The target is a DinB-like domain-containing protein from Bacillales, and the binder is a nanobody.

Target sequence: MQRKTLNVEALPGFEPEIGRWIWGLEEVRRTILKRLAGIRYEHLNHKAAGRQSIGSLLYHIALIEADWLYVEVLESDWDPKIKACFPWDHRTEDNHLSEVPDQSLDEHLHRMQRVRHELLAHFRGMDLSDWRRPRQLEPYDVTPEWVIYHLIEHESHHRGQIFQLLRELEQA

Starting nanobody: EVQLVESGGGLVQAGGSLRLFCAASGFTFSKAKMAWLRQAPGKRREWVALIRFETNTSYADSVKDRFTISRDNAKNTVSLQMNSLKPEDTAIYFCAREVLEDFELWGQGTQVTVSS

Structure prediction before any mutation:
């Protein structure tokens, strides 16, 4: 067996610098999907007191990705077709993450893929000057570069929560 | 200086309607996500509605289909139309900006009281 090489390889179809960052975002997603392969419906939708289900966390990941893409990067309202993928609001009335109705893994993955498809399409057309151009919003200026960094960190954080919930359910 | 000034509250019978207004100043209003929150006596502050730039809106389950959030970027105002009011809608209503998935509150709020 040859030695494994751990390397960041810019995804094709992007400016090379952007493609390296997108590789990181895709790598986080790949590790989540690998771990969720074969998850039982009951585990995906299990709701413990004071905790989000894994399904609700997947919904939240996709929703945050869409919001940062449209609001911060594109400075626009969401595409109506993407908004249609999010019939439930992700916050409770006391500003905590909400639970969403039980769904299959395939339904969650489809939602996540629809959003990622749009994100990738917009970043493929981006040059480095736009990648670093601040969007002037209230109350901050933010670049598409910073948005991708944030999405990597956000999904990685929730990946940790998902993996912890899976460990607990597998030991029960 | 950021200012959000709520108005339009009052006493209304159950089943009635009321329209709240929020006047904004001190920032580029059209570049901000805006929201309404409410707080009933002895309860935690609750999110009610959110509006992004023009048409992308979200609502708490308890008010969905009864309340409508809207904005007028030319007048720097955000509004909340409240229909089919219930006694449980009684609260102080606050206008807010959403920043990094949290809410900035700047005003004193406007009292809505729904009698049965």
């Amino acid at each position: 067996m040859q030695r494994k090489t751990l390397n960041v390889e810019a995804l094709p179809g992007f400016e090379p610098e952007i493609g390296r960052w997108i590789w990181g975002l895709e790598e986080v997603r790949r590790t989540i999907l690998k771990r969720l392969a074969g998850i039982r419906y009951e585990h995906l939708n299990h709701k413990a007191a004071g905790r989000q289900s894994i399904g609700s966390l997947l919904y939240h990941i996709a929703l945050i990705e869409a919001d940062w893409l449209y609001v911060e990067v594109l400075e626009s309202d969401w595409d109506p077709k993407i908004k249609a993928c999010f019939p439930w609001d992700h916050r409770t009335e006391d500003n905590h993450l909400s639970e969403v109705p039980d769904q299959s893994l395939d339904e969650h993955l489809h939602r996540m893929q629809r959003v990622r498809h749009e994100l990738l399409a917009h970043f493929r057309g981006m040059d480095l000057s736009d990648w670093r151009r601040p969007r002037q919003l209230e109350p901050y200026d933010v670049t598409p570069e910073w948005v991708i960094y944030h999405l990597i960190e956000h999904e990685s954080h929730h990946r940790g929560q998902i993996f912890q919930l899976l460990r607990e359910l597998e030991q029960a | 200086e950021v200012q959000l000034v709520e108005s339009g509250g009052g006493l209304v019978q159950a089943g009635g309607s009321l329209r709240l207004f929020c006047a904004a100043s001190g920032f580029t209003f059209s570049k901000a996500k805006m929201a309404w929150l409410r707080q009933a006596p002895g309860k935690r502050r609750e999110w009610v509605a959110l509006i992004r730039f023009e048409t992308n809106t979200s609502y708490a389950d308890s008010v969905k289909d009864r309340f409508t959030i809207s904005r007028d970027n030319a007048k720097n105002t955000v509004s909340l139309q409240m229909n089919s009011l219930k006694p449980e809608d009684t609260a102080i209503y606050f206008c807010a900006r959403e920043v990094l998935e949290d809410f900035e509150l700047w005003g004193q709020g406007t009292q809505v009281t729904v009698s049965s």

The site is largely acidic. It includes a target helix bearing D67, W68 and V71, loops around D77 and D89, and the segment from L137 to Y140. Both chains are numbered sequentially, without an antibody numbering scheme. Every structure and binding outcome described here is computed, and none has been measured. The starting nanobody is the first working design.

## Trial 1: E54D

This substitution shortens E54 in CDR2, whose backbone hydrogen-bonds to target D77. The variant is predicted to bind more weakly and is set aside. It has no reliable modelled position on the target, but aspartate may hold its negative charge too near D77.

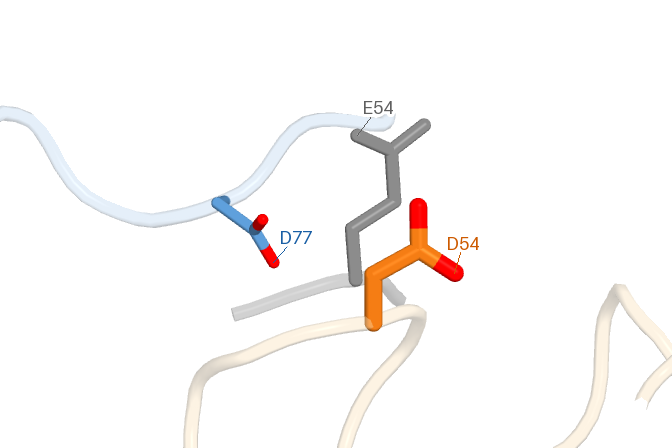
E54D beside target D77, with the old side chain gray, the new one orange and target residues blue. Here and below, any dashes link polar atoms that lie close in one sampled model; the text counts only contacts that most of the models share.

## Trial 2: A32H, S58R and D102N

Binder A32 grazes target E138, S58 grazes target K83 and D89, and D102 has no steady partner. Predicted binding is much weaker with these substitutions, which are dropped. No dependable complex emerges, so contacts cannot identify the cause.

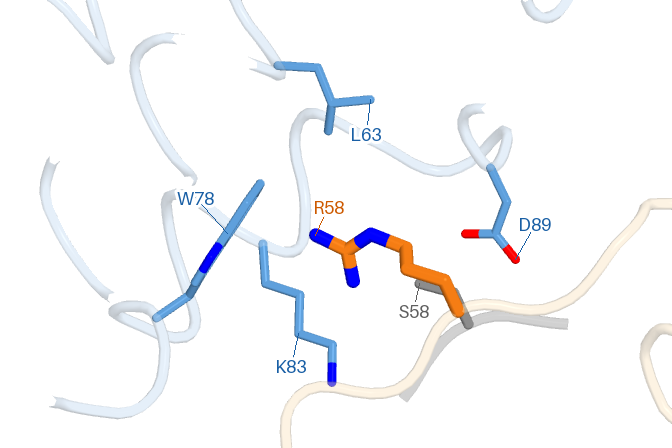
S58R with target L63, W78, K83 and D89.

## Trial 3: R97Y and V99I

In CDR3, R97 forms a salt bridge with target E138, and V99 rests against target P139 and Y140. The variant is predicted to bind about as tightly as before, and the working design stands. Y97 trades the bridge for packing against P139, while I99 keeps valine's partners. New hydrogen bonds from binder E101 to target W68 and H150 may offset the losses at E138.

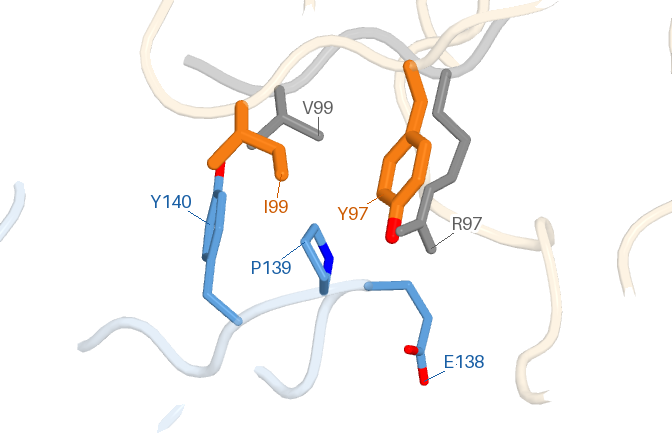
R97Y and V99I with target E138, P139 and Y140.

## Trial 4: F53G, E54K and E98Y

Binder F53 lies across target V71, E75, S76 and D77, E54 bonds to D77 through its backbone, and E98 brushes target R91. The combination is predicted to bind more weakly and is discarded. Its placement is uncertain. Glycine removes a broad packing surface and may loosen CDR2, though no substitution can be blamed individually.

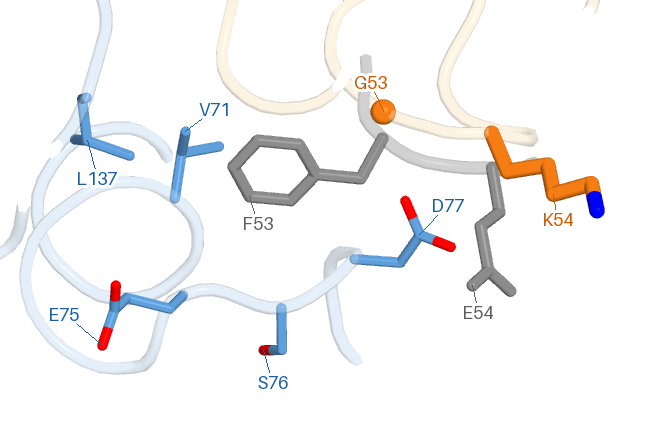
F53G and E54K with target V71, E75, S76 and D77.

## Trial 5: F27M, K31H and E54D

Binder F27 touches target E138, and K31 pairs with target E75 while bonding backbone to backbone with E138. E54 bonds to target D77. Much weaker binding is predicted, and nothing is kept. No trustworthy arrangement results, but a short, mostly neutral histidine would probably lose lysine's salt bridge, and E54D is already unfavorable alone.

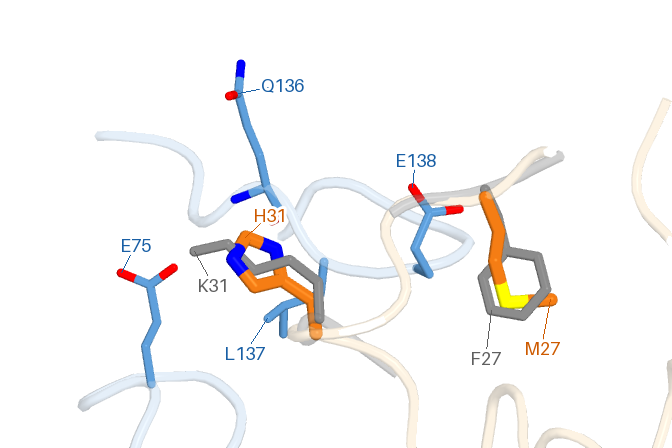
K31H and F27M, laid onto the earlier design's pose, with target E75, L137 and E138.

## Trial 6: T57A, V99A and F103Y

The backbone of binder T57 bonds to target K83, V99 meets target P139 and Y140, and F103 lies against target N95. This variant is predicted to bind more tightly and becomes the working design. A57 keeps the backbone bond, which needs no threonine side chain. A99 retains only P139, and Y103 scarcely reaches N95. These reduced contacts do not explain the gain.

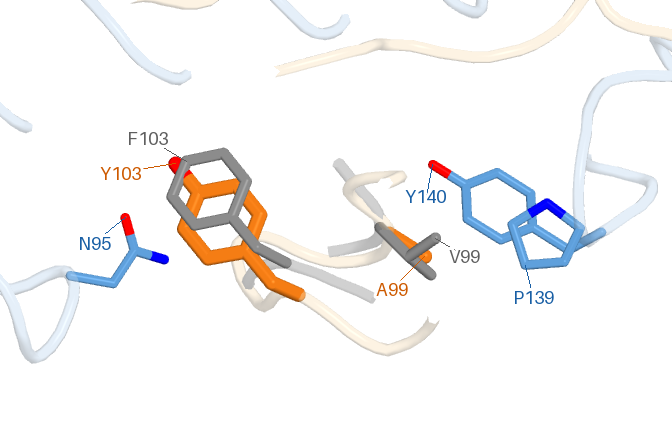
V99A and F103Y with target N95, P139 and Y140.

## Trial 7: A32Y

Tyrosine replaces A32 in CDR1, which lightly touches target E138. The nanobody is now predicted to bind far more weakly, so alanine stays. The variant cannot be placed reliably, possibly because a large ring crowds a space suited to a methyl group.

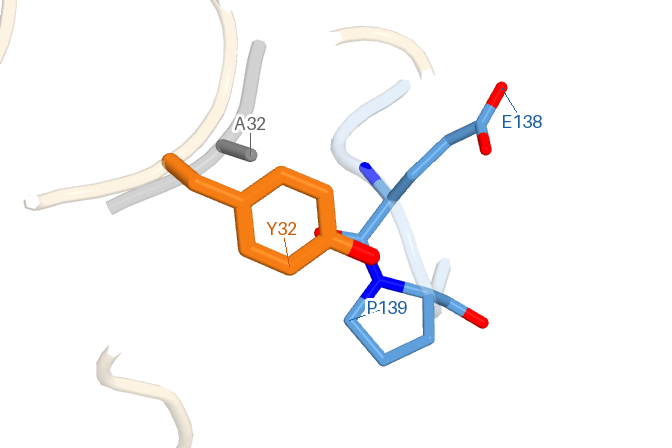
A32Y with target E138 and P139.

## Trial 8: E98Y

E98 in CDR3 now makes only slight contact with target E138. With tyrosine here, the design is predicted to bind much more tightly, and the substitution is carried forward. Y98 settles against target H90. Binder E101 gains a salt bridge to target R91 and a hydrogen bond to target H154, while binder S58 bonds to target K83. Removing a negative charge near an acidic surface plausibly helps, as may the ring's packing. In trial 4, the accompanying substitutions or the different background may have hidden this benefit.

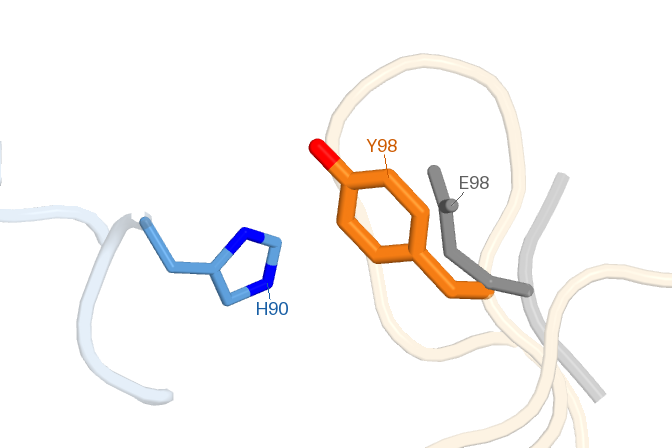
E98Y with target H90.

## Trial 9: F29L and E104D

Binder F29 has no lasting target contact, and E104 lies against target P139. Tighter binding is predicted, and both substitutions enter the working design. L29 still has no partner, and D104 only skims P139. Binder R97 exchanges its bridge to target E138 for contact with P139, while L100 reaches target W146 and E101 bonds to target W68. The benefit may be indirect, through a resettling of CDR3.

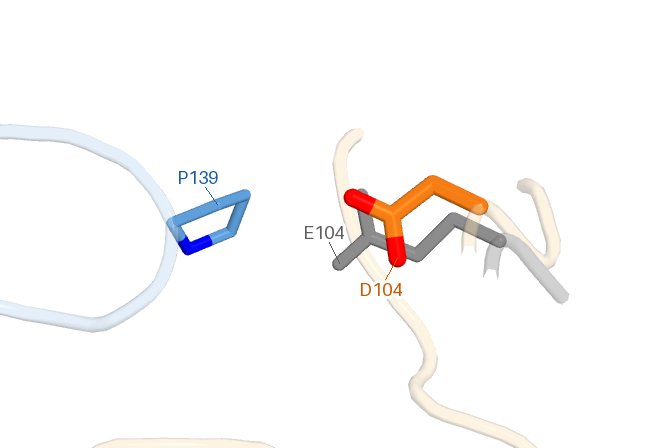
E104D with target P139.

## Trial 10: K33Y and F53T

Binder K33 forms salt bridges with target D67 and E72 and touches V71, while F53 covers target E75 to D77. The pair of substitutions is predicted to weaken binding greatly and is rejected. Y33 reaches both acids with hydrogen bonds only, and T53 contacts just D77. Lost charge pairing and reduced packing could both contribute.

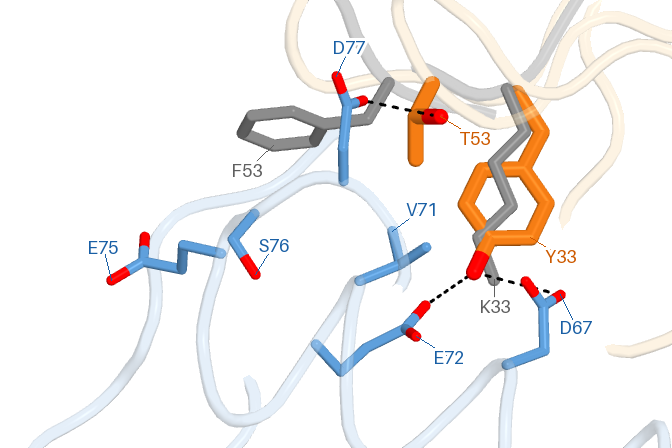
K33Y and F53T with target D67, V71, E72 and E75 to D77.

## Trial 11: A57T and Y98E

Both substitutions restore starting residues. Binder A57 bonds through its backbone to target K83, and Y98 now brushes target I64 and D67. The variant is predicted to bind more weakly, leaving the working design unchanged. T57 preserves the bond, whereas E98 places a negative charge near D67. Repulsion is the likely cost, consistent with trial 8.

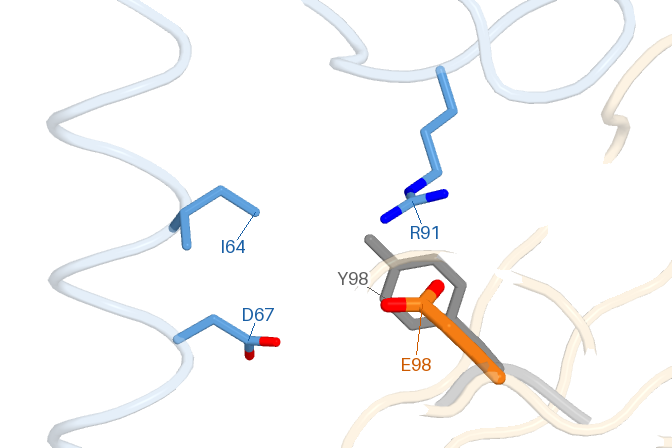
Y98E with target I64, D67 and R91.

## Trial 12: K33H and T55N

Binder K33 bridges target D67 and E72, and T55 holds target D77 with backbone and side-chain hydrogen bonds. Binding is predicted to be far weaker, and neither substitution is retained. The model finds no dependable complex. Histidine probably lacks the reach and charge to serve both acids, although asparagine may also disturb CDR2.

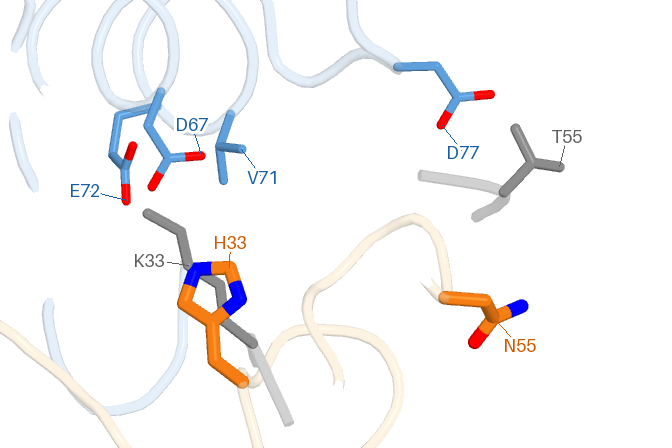
K33H and T55N with target D67, V71, E72 and D77.

## Trial 13: F27V, R52H and D104N

Binder R52 bridges target D67 and D89 and leans on W78. F27 touches target E138, and D104 grazes target P139. The resulting design is predicted to bind much more weakly and is dropped. V27 and N104 keep their partners, but H52 makes only a hydrogen bond to D67. The missing salt bridges are the likeliest cause, though the trial does not isolate them.

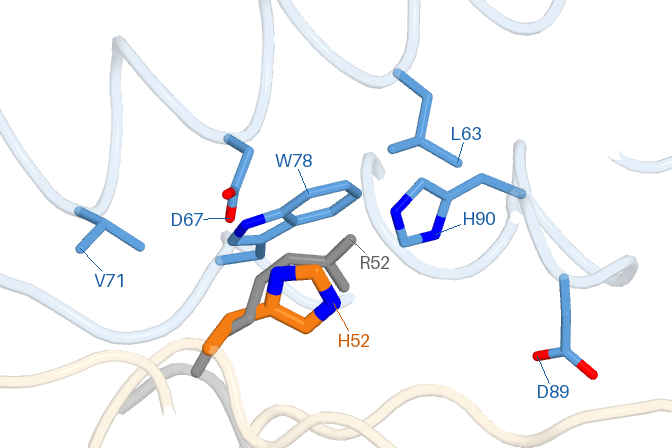
R52H with target D67, W78, D89 and neighboring residues.

## Trial 14: T55E, Y98F and D102S

Binder T55 hydrogen-bonds to target D77, Y98 skims target I64 and D67, and D102 just reaches target N95. Weaker binding is predicted, so the working design remains. E55 keeps the backbone bond but replaces the hydroxyl's bond with a like charge beside D77, a plausible penalty. F98 meets target R91 and S102 stays peripheral, and their contributions are unresolved.

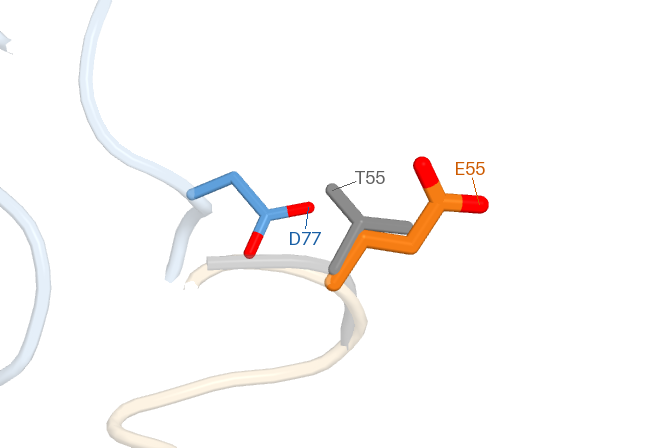
T55E with target D77.

## Trial 15: A32L, K33P and A57Y

Binder A32 grazes target E138, K33 pairs with target D67 and E72, and A57 bonds to target K83. This variant is predicted to bind more weakly and is not adopted. L32 gains packing against target L137 and P139, but P33 loses the salt bridges and Y57 the backbone bond. Binder T28 and K31 also lose their backbone bonds to E138, suggesting that proline or the bulkier leucine shifts CDR1.

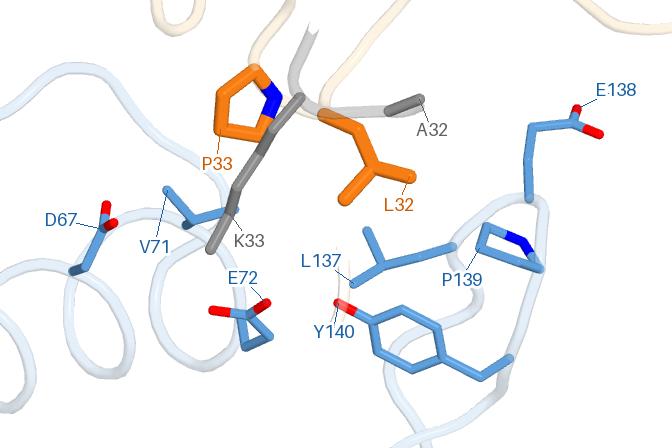
K33P and A32L with target D67, V71, E72 and L137 to Y140.

## The resulting design

The best design comes from trial 9 and carries F29L, T57A, E98Y, V99A, F103Y and E104D. It is predicted to bind much more tightly than the start, with a confidently modelled interface.

Final sequence: EVQLVESGGGLVQAGGSLRLFCAASGFTLSKAKMAWLRQAPGKRREWVALIRFETNASYADSVKDRFTISRDNAKNTVSLQMNSLKPEDTAIYFCARYALEDYDLWGQGTQVTVSS

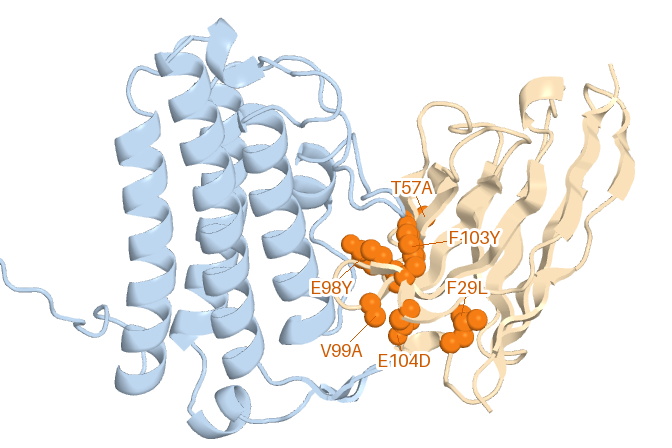
The final complex, with the target pale blue, the binder pale orange and side chains that differ from the start as orange spheres.

The predictions favor long, positively charged side chains at binder positions 33 and 52, facing target D67, E72 and D89. In CDR2 they favor an aromatic residue at 53 and a small hydrogen-bond donor at 55, beside target D77. These preferences are inferred from combined substitutions. Single substitutions support tyrosine over glutamate at 98, alanine over tyrosine at 32, and glutamate over aspartate at 54.

The modelled interface also relies on CDR1 backbone bonds to target E138, hydrophobic binder L100 among target W68, Y140 and W146, and hydrogen bonds from binder E101 to target W68 and H150. The predictions argue against acidic side chains at binder positions 55 and 98, bulky rings at 32, and giving up the positive charges at 33 and 52.